# Designing a minibinder against a carp cystatin domain-containing protein

An arginine on one of the target's helices stood out at this site, with several binder side chains gathered around it. The target was a cystatin domain-containing protein from Cyprinus carpio, and the binder was a helical, 86-residue minibinder.

Target sequence: MIMSRRRRSSSSAQLERQPLLLLLVNLRISRTMGGSNSSTAVMSDWSPVKPVTPEVKRMCLEMKSQVEESAGVNFAVYIPVDFISTNECGINYTYVIKVDVGGETCVHVKIFQAAGGERNVQDTRYPKSNSDPLFPF

Starting binder: SMLEFYRRQLRLYRQAAEVIEAEPMSAEERRQEFEILLRLAENKRRMIMRSARKARNPRVRRELEELIEEAREIIEDIRRRIRRNQ

The two are predicted to dock like this:
Amino acid sequence: MIMSRRRRSSSSAQLERQPLLLLLVNLRISRTMGGSNSSTAVMSDWSPVKPVTPEVKRMCLEMKSQVEESAGVNFAVYIPVDFISTNECGINYTYVIKVDVGGETCVHVKIFQAAGGERNVQDTRYPKSNSDPLFPF
Amino acid sequence: SMLEFYRRQLRLYRQAAEVIEAEPMSAEERRQEFEILLRLAENKRRMIMRSARKARNPRVRRELEELIEEAREIIEDIRRRIRRNQ
């Protein structure tokens, strides 16, 4: 009675709609919670600098070729170390990530992640020193 | 590609506006959701503008400029919906 509901074809249709549902849910959350201050309801403050999590590291590693294209350099050493982030409405995350590329040198990378998880490298700053602070750009 | 990424984002905002318009809610609630969507759309248009300034390929730059105009139309449509729900 319970076993025949596992169909894969309906999963792909739901995945195509998932970004819209996430957006709409988060608009309603923002409307409900932010009635007194509309700026706070839309955009978060930038986080403090934190060590990369496994998910941020994986994202940054997966995007390496786009980072290299943006910076105009191929990196033999490419080690994500720290990041800051912000979001709009609990979706639409922006990450600025410090990546050690060897020789006391870093690239700072800006990645946008939309509702539903789609990602795009928006900009890079290279070369940076290991001692340069990680700021929003 | 960056162009396909932005095209999907703008389609998403059009779809969101249609759903907000169609759902049963008060005019004040609907207006507030449109105001939040408007800010997301305005930020997206600024993102596309930054990308267009950096684009080296003239054909890519022209397509990004077309998306900037499309985003403006979406923003104006959302603004009209807000005015109707005052």

Nothing here was measured: the structures were predicted, and every statement about binding was inferred from them. Each variant was made from the best design so far, the parent, and compared with it. Substitutions always refer to the binder.

## The strand face, the leucine patch and target R31

The first variant combined F5D, Q15I and L40I. Binder F5 had rested against target F112, A114, E118 and N120, Q15 against target L20, and L40 against target E88. It ranked far worse, with no reliable binding pose. Putting an aspartate near target E118 may have hurt, but the substitutions could not be separated.

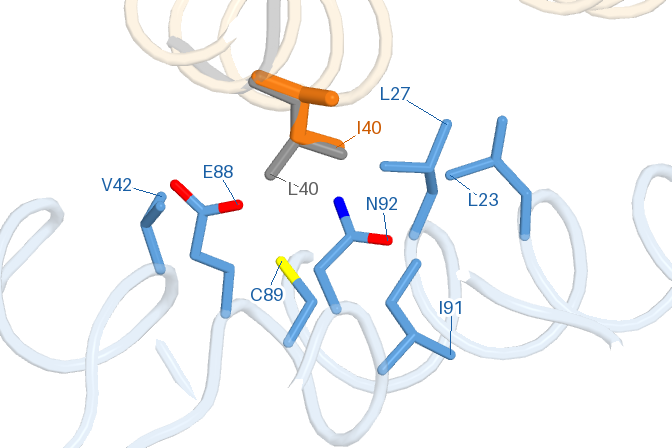
L40I laid onto the parent's pose near target L27, E88 and I91, with the old side chain gray, the new one orange and target residues blue. These views use one predicted model apiece and draw its polar contacts as dashes; the description keeps to bonds found in a majority of the models.

E29Y replaced a glutamate that lay against target R31 and formed a salt bridge with it. The calculation strongly disfavored the change. Tyrosine only grazed the arginine, so the loss of both close packing and charge pairing was the likely cost.

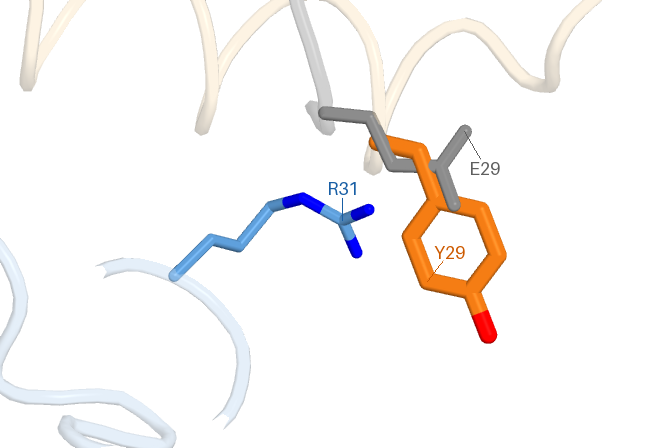
E29Y beside target R31.

Next came F5H, Y6H and E33M. Besides the F5 contacts, these involved Y6's hydrogen bond to target Q122 and E33's salt bridges to target R28 and R31. The set was predicted to be severely damaging, and the binder's placement became uncertain. With both ends of the interface altered, no single cause emerged.

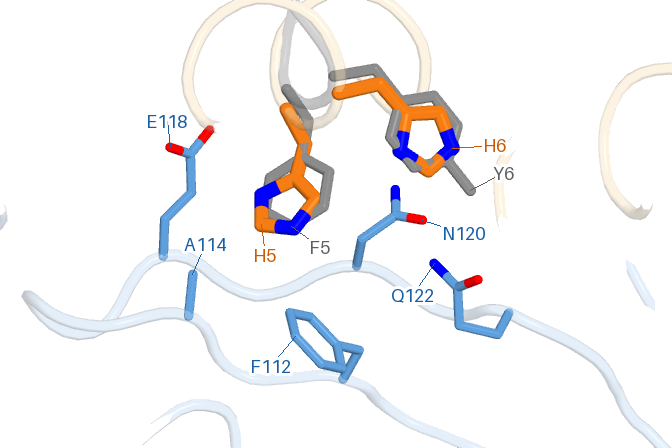
F5H and Y6H laid onto the parent's pose near target F112, E118, N120 and Q122.

A16E changed a helix 1 alanine in light contact with target L20, L23 and L24. It ranked far below the parent and gave no dependable pose. A longer, charged side chain probably fitted poorly against these leucines.

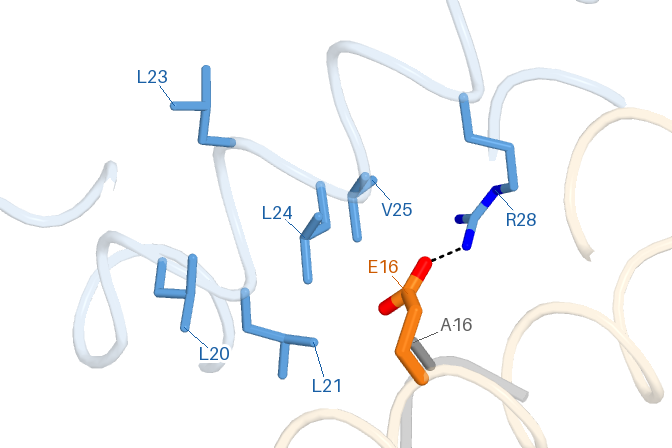
A16E among target L20, L23 and L24.

E29R, Q32L and S51D were tried together. Binder E29 and Q32 had both leaned on target R31, while S51 brushed target Q122. This variant was far inferior by the score, and its pose was unresolved. Repulsion between the new arginine and target R31 was one plausible contributor.

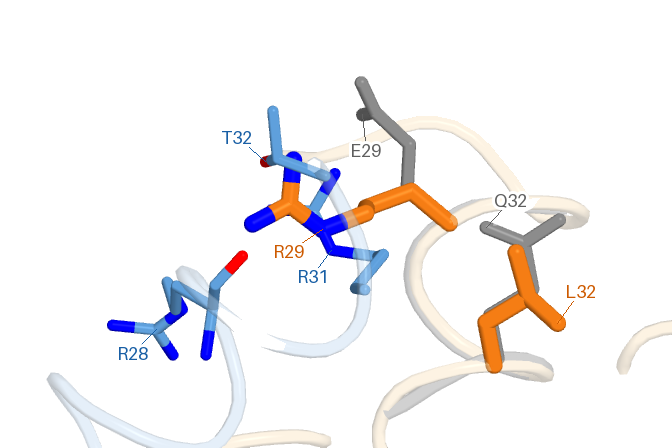
E29R and Q32L laid onto the parent's pose near target R28 and R31.

F5L exchanged the ring lying on target F112 and its neighbors for an aliphatic side chain. It was predicted to diminish binding sharply, leaving no convincing pose. Hydrophobicity alone apparently fell short here, and the size or flat aromatic face of phenylalanine seemed to matter.

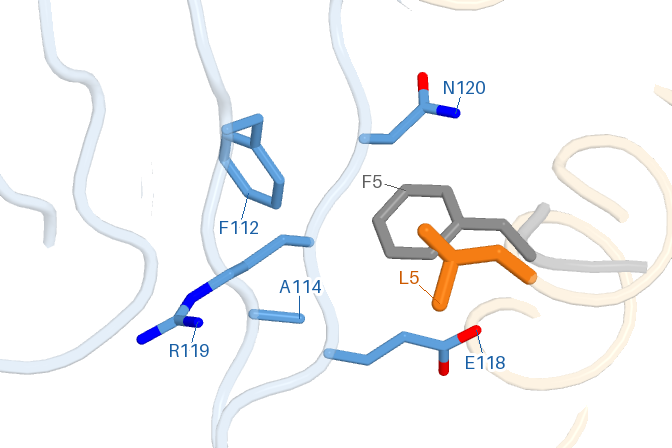
F5L laid onto the parent's pose near target F112, A114, E118 and N120.

Another variant carried R8M, M25L and E29Q. Binder R8 and E29 had formed salt bridges with target E118 and R31, respectively, and M25 had no lasting target contact. It ranked much worse, without a trustworthy pose. Neutralizing both charged anchors could have explained this, though neither change was isolated.

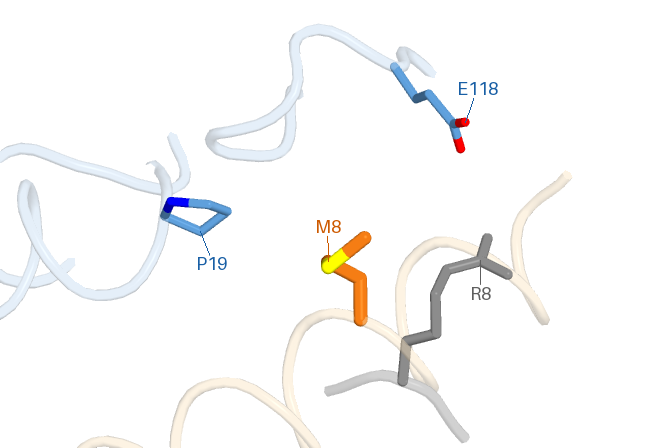
R8M near target P19 and E118.

## The binder loop and the flanking helices

M25E placed an acid in the loop after helix 1, where methionine had made no steady contact. It ranked better and became the parent. The glutamate merely skimmed target R28. Elsewhere, binder L40 gained target I91, while F5, L12 and E33 lost packing against target A114, L23 and R28, respectively. These contacts did not clearly explain the gain, although a negative charge near the target's arginines may have helped.

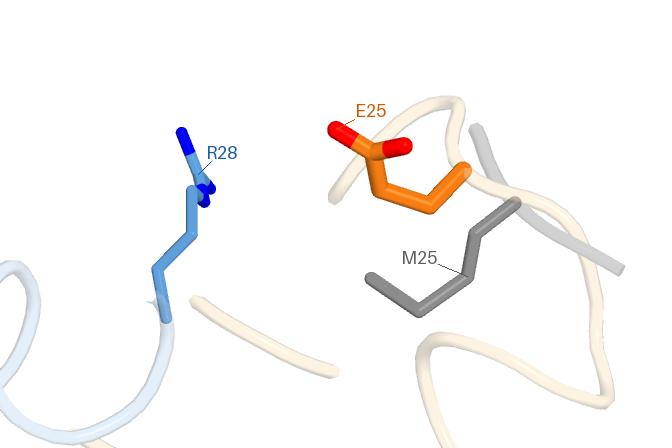
M25E beside target R28.

L12V, E29R and N43K followed. Binder L12 had covered target P19 and L20, E29 had paired with target R31, and N43 had sat against target E88. The combination was heavily disfavored by the calculation. Valine kept the same partners, but R29 put like charge beside target R31, and K43 lay against target M43 instead of E88. Binder L40 and M47 also lost target I91 and Q122. The charge reversal was a likely contributor.

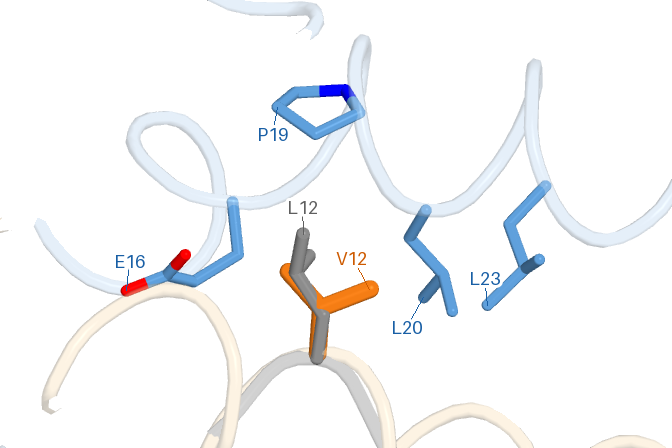
L12V near target P19, L20 and L23, with the parent laid onto the new pose.

F5K, L40F and R46K were then combined. Binder F5 had touched target F112, E118 and N120, L40 had touched target I91, and R46 had no regular partner. The result ranked far worse, and no pose could be assigned with confidence. Given F5L, losing the ring might have sufficed, so this said little about the other substitutions.

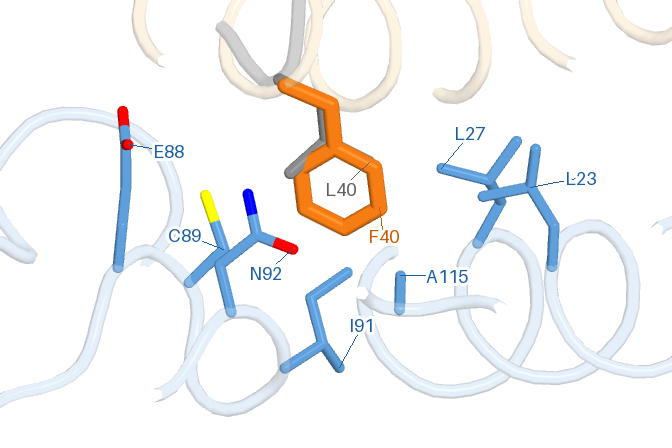
L40F laid onto the parent's pose near target L27, E88 and I91.

R8V, L12F and E29K altered the salt bridges to target E118 and R31, along with the leucine over target P19 and L20. Predicted binding was greatly diminished. V8 hardly reached E118, F12 lay on target E16 and P19, and K29 met R31 without a salt bridge. Despite some new helix 1 contacts, binder L37 and L40 lost target L27 and I91. Poorer charge matching and shifted packing may both have contributed.

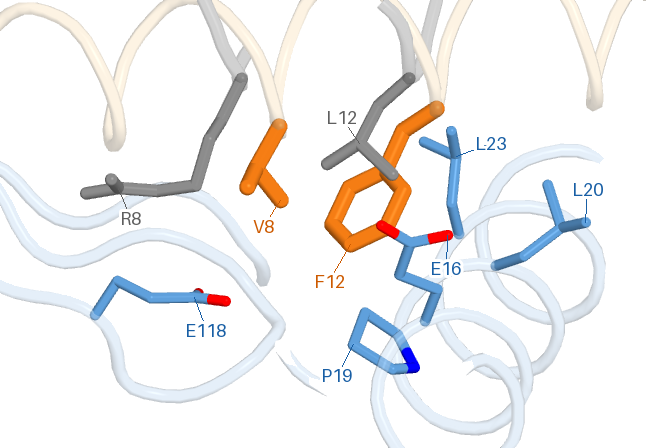
L12F and R8V near target E16, P19, L20 and E118.

E33T shortened a glutamate that formed salt bridges with target R28 and R31. It was predicted to be tolerated, ranking about level with the parent, which was retained. Threonine packed against target L27 and hydrogen-bonded to R31. Binder E29 traded its R31 salt bridge for a backbone hydrogen bond, E25 took up a salt bridge to R31, and I20 gained target L24. These gains plausibly offset the losses.

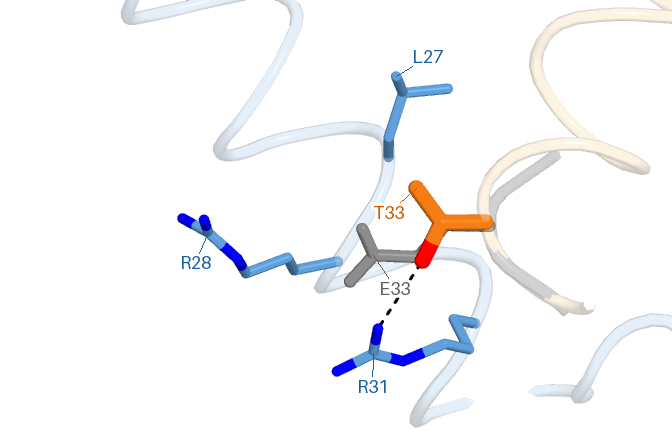
E33T among target L27, R28 and R31.

E25N made the loop glutamate, in glancing contact with target R28, shorter and neutral. It was far inferior by the score. Asparagine touched R28 just as lightly, so the contacts offered no explanation. Charge, reach or loop conformation could have been responsible.

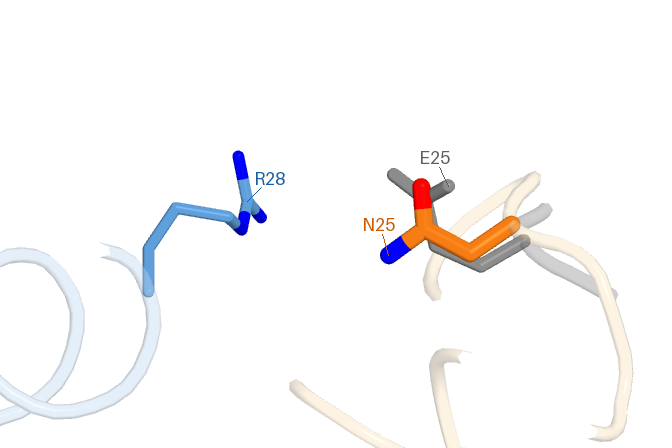
E25N beside target R28.

## The strand edge and the helix 2 face

M2N, Q15R and R79E came together. Binder M2 had rested on target Q122, Q15 on target L20, and R79 in helix 3 had no steady partner. This set was predicted to boost binding and was carried forward. N2 packed against and hydrogen-bonded to target N120, R15 stayed on L20, and E79 still lacked a partner. Binder I36 gained target G35, and K54 hydrogen-bonded to the backbone of target Q122. The added polar contacts may have helped, but the credit belonged to the set.

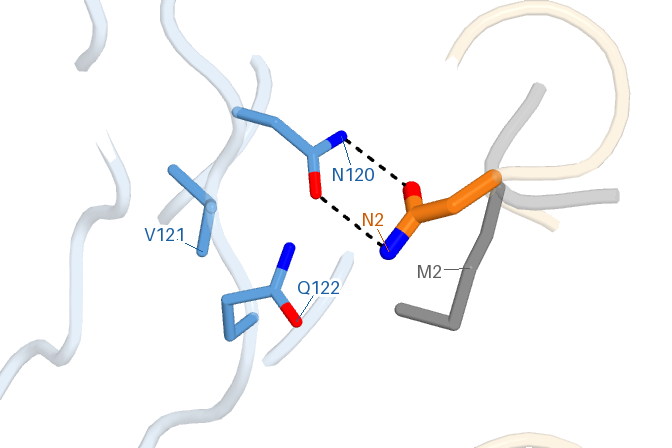
M2N beside target N120, V121 and Q122.

R39E reversed the charge of an arginine that hydrogen-bonded to the backbone of target G35 and S38 and lay against S36. It ranked worse. Glutamate rested on target V42 instead, and binder I36 lost target G35 and S36. Binder N2 also lost packing on target N120, although F5 and L12 regained target A114 and L23. Arginine can donate hydrogen bonds to backbone carbonyls and glutamate cannot, which probably accounted for the drop.

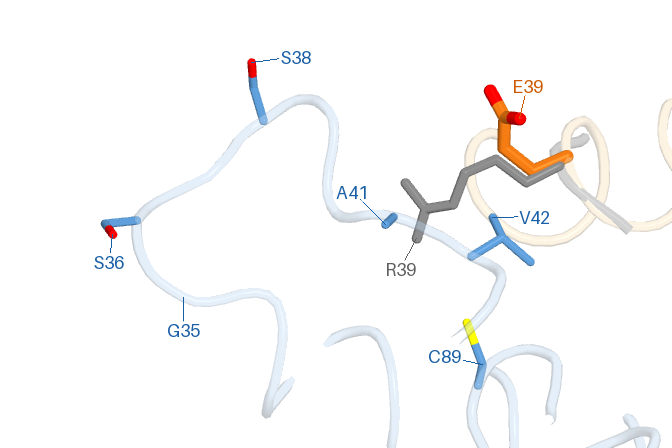
R39E near target G35, S36, S38 and V42.

E4R, E33T and K44M made up another variant. Binder E4 had no steady contact, E33 paired with target R28 and R31, and K44 lay on target F112. The combination was predicted to be advantageous and became the parent. R4 remained unpartnered, T33 again met target L27 and R31, and M44 gave F112 a nonpolar neighbor. Binder R8 gained packing on target E118 and Q9 a hydrogen bond to it, while the R31 salt bridge passed from E29 to E25. Since E33T alone had been neutral in an earlier parent, the gain probably involved E4R, K44M or the combination.

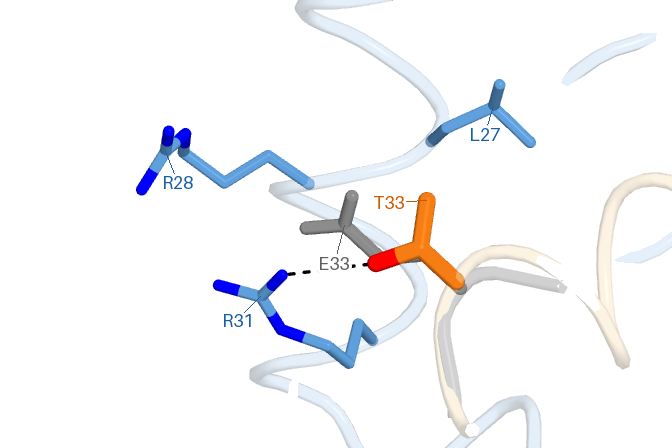
E33T among target L27, R28 and R31.

E21A, E25Q and N43F were introduced together. Binder E21 had no regular contact, E25 formed salt bridges with target R28 and R31, and N43 hydrogen-bonded to target E88. The ranking was essentially unchanged, so the parent stayed. Q25 only brushed R31, whereas F43 packed against target M43, E88 and F112. The ring may have compensated for the lost polar contacts. In this setting, at least, position 25 did not need a charge.

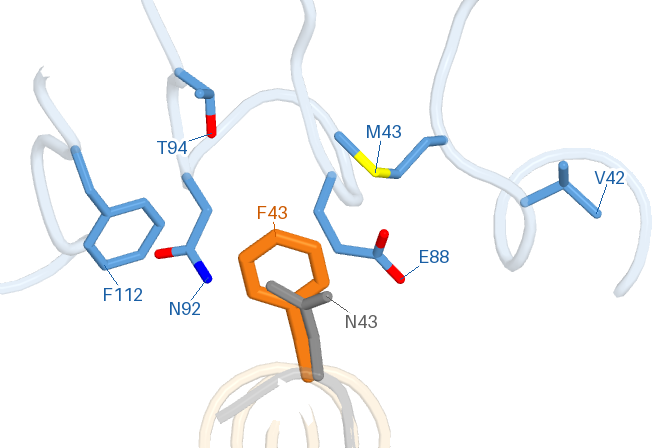
N43F near target M43, E88 and F112.

A16R lengthened the alanine lightly touching target L20, L23 and L24. It was predicted to be highly damaging. Arginine packed against L20 and L23, and binder F5 gained target R119, but binder L12 and R15 both lost L20, and Q32 lost target S36. As with glutamate, a large charged residue seemed to crowd a spot suited to alanine.

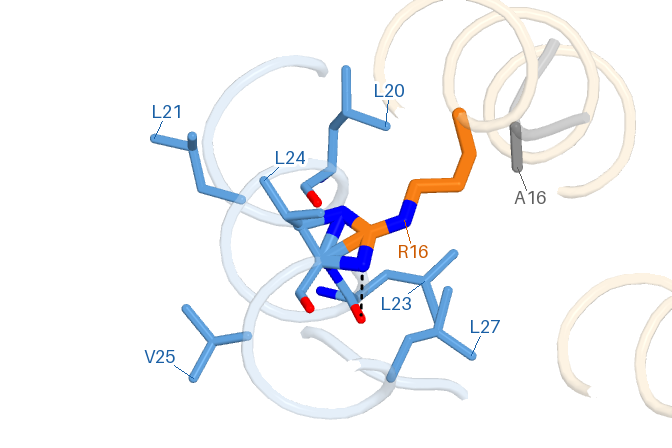
A16R among target L20, L23 and L24.

## The whole interface

The best design carried M2N, E4R, Q15R, M25E, E33T, K44M and R79E. It ranked far better than the start, and its interface was predicted with confidence.

Final binder: SNLRFYRRQLRLYRRAAEVIEAEPESAEERRQTFEILLRLAENMRRMIMRSARKARNPRVRRELEELIEEAREIIEDIERRIRRNQ

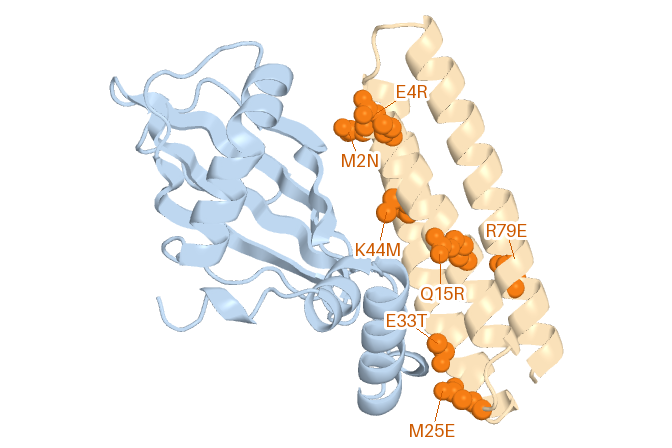
The final complex, with the target pale blue, the binder pale orange and side chains that differ from the start as orange spheres.

On the target's strands, the predictions favored phenylalanine at binder position 5 against F112. Binder M44 and M47 also covered that ring, with N2, Y6, R8, Q9 and K54 making polar contacts to target E118, N120, Q122 and D123. Along the target's leucines, the favored design used a small A16 among the hydrophobic contacts of L12, Y13, V19, I20, I36 and L37.

Near target R28 and R31, the calculation preferred glutamate at binder position 29 and glutamate over methionine or asparagine at 25, while 33 accepted threonine. At 39, it favored arginine, a hydrogen-bond donor to the target backbone. The changes to avoid, by these predictions, were removing the F5 ring, putting large charged residues at 16, replacing E29 with tyrosine and placing an acid at 39. Positive charge at 29 was also suspect, though it was only tested alongside other substitutions.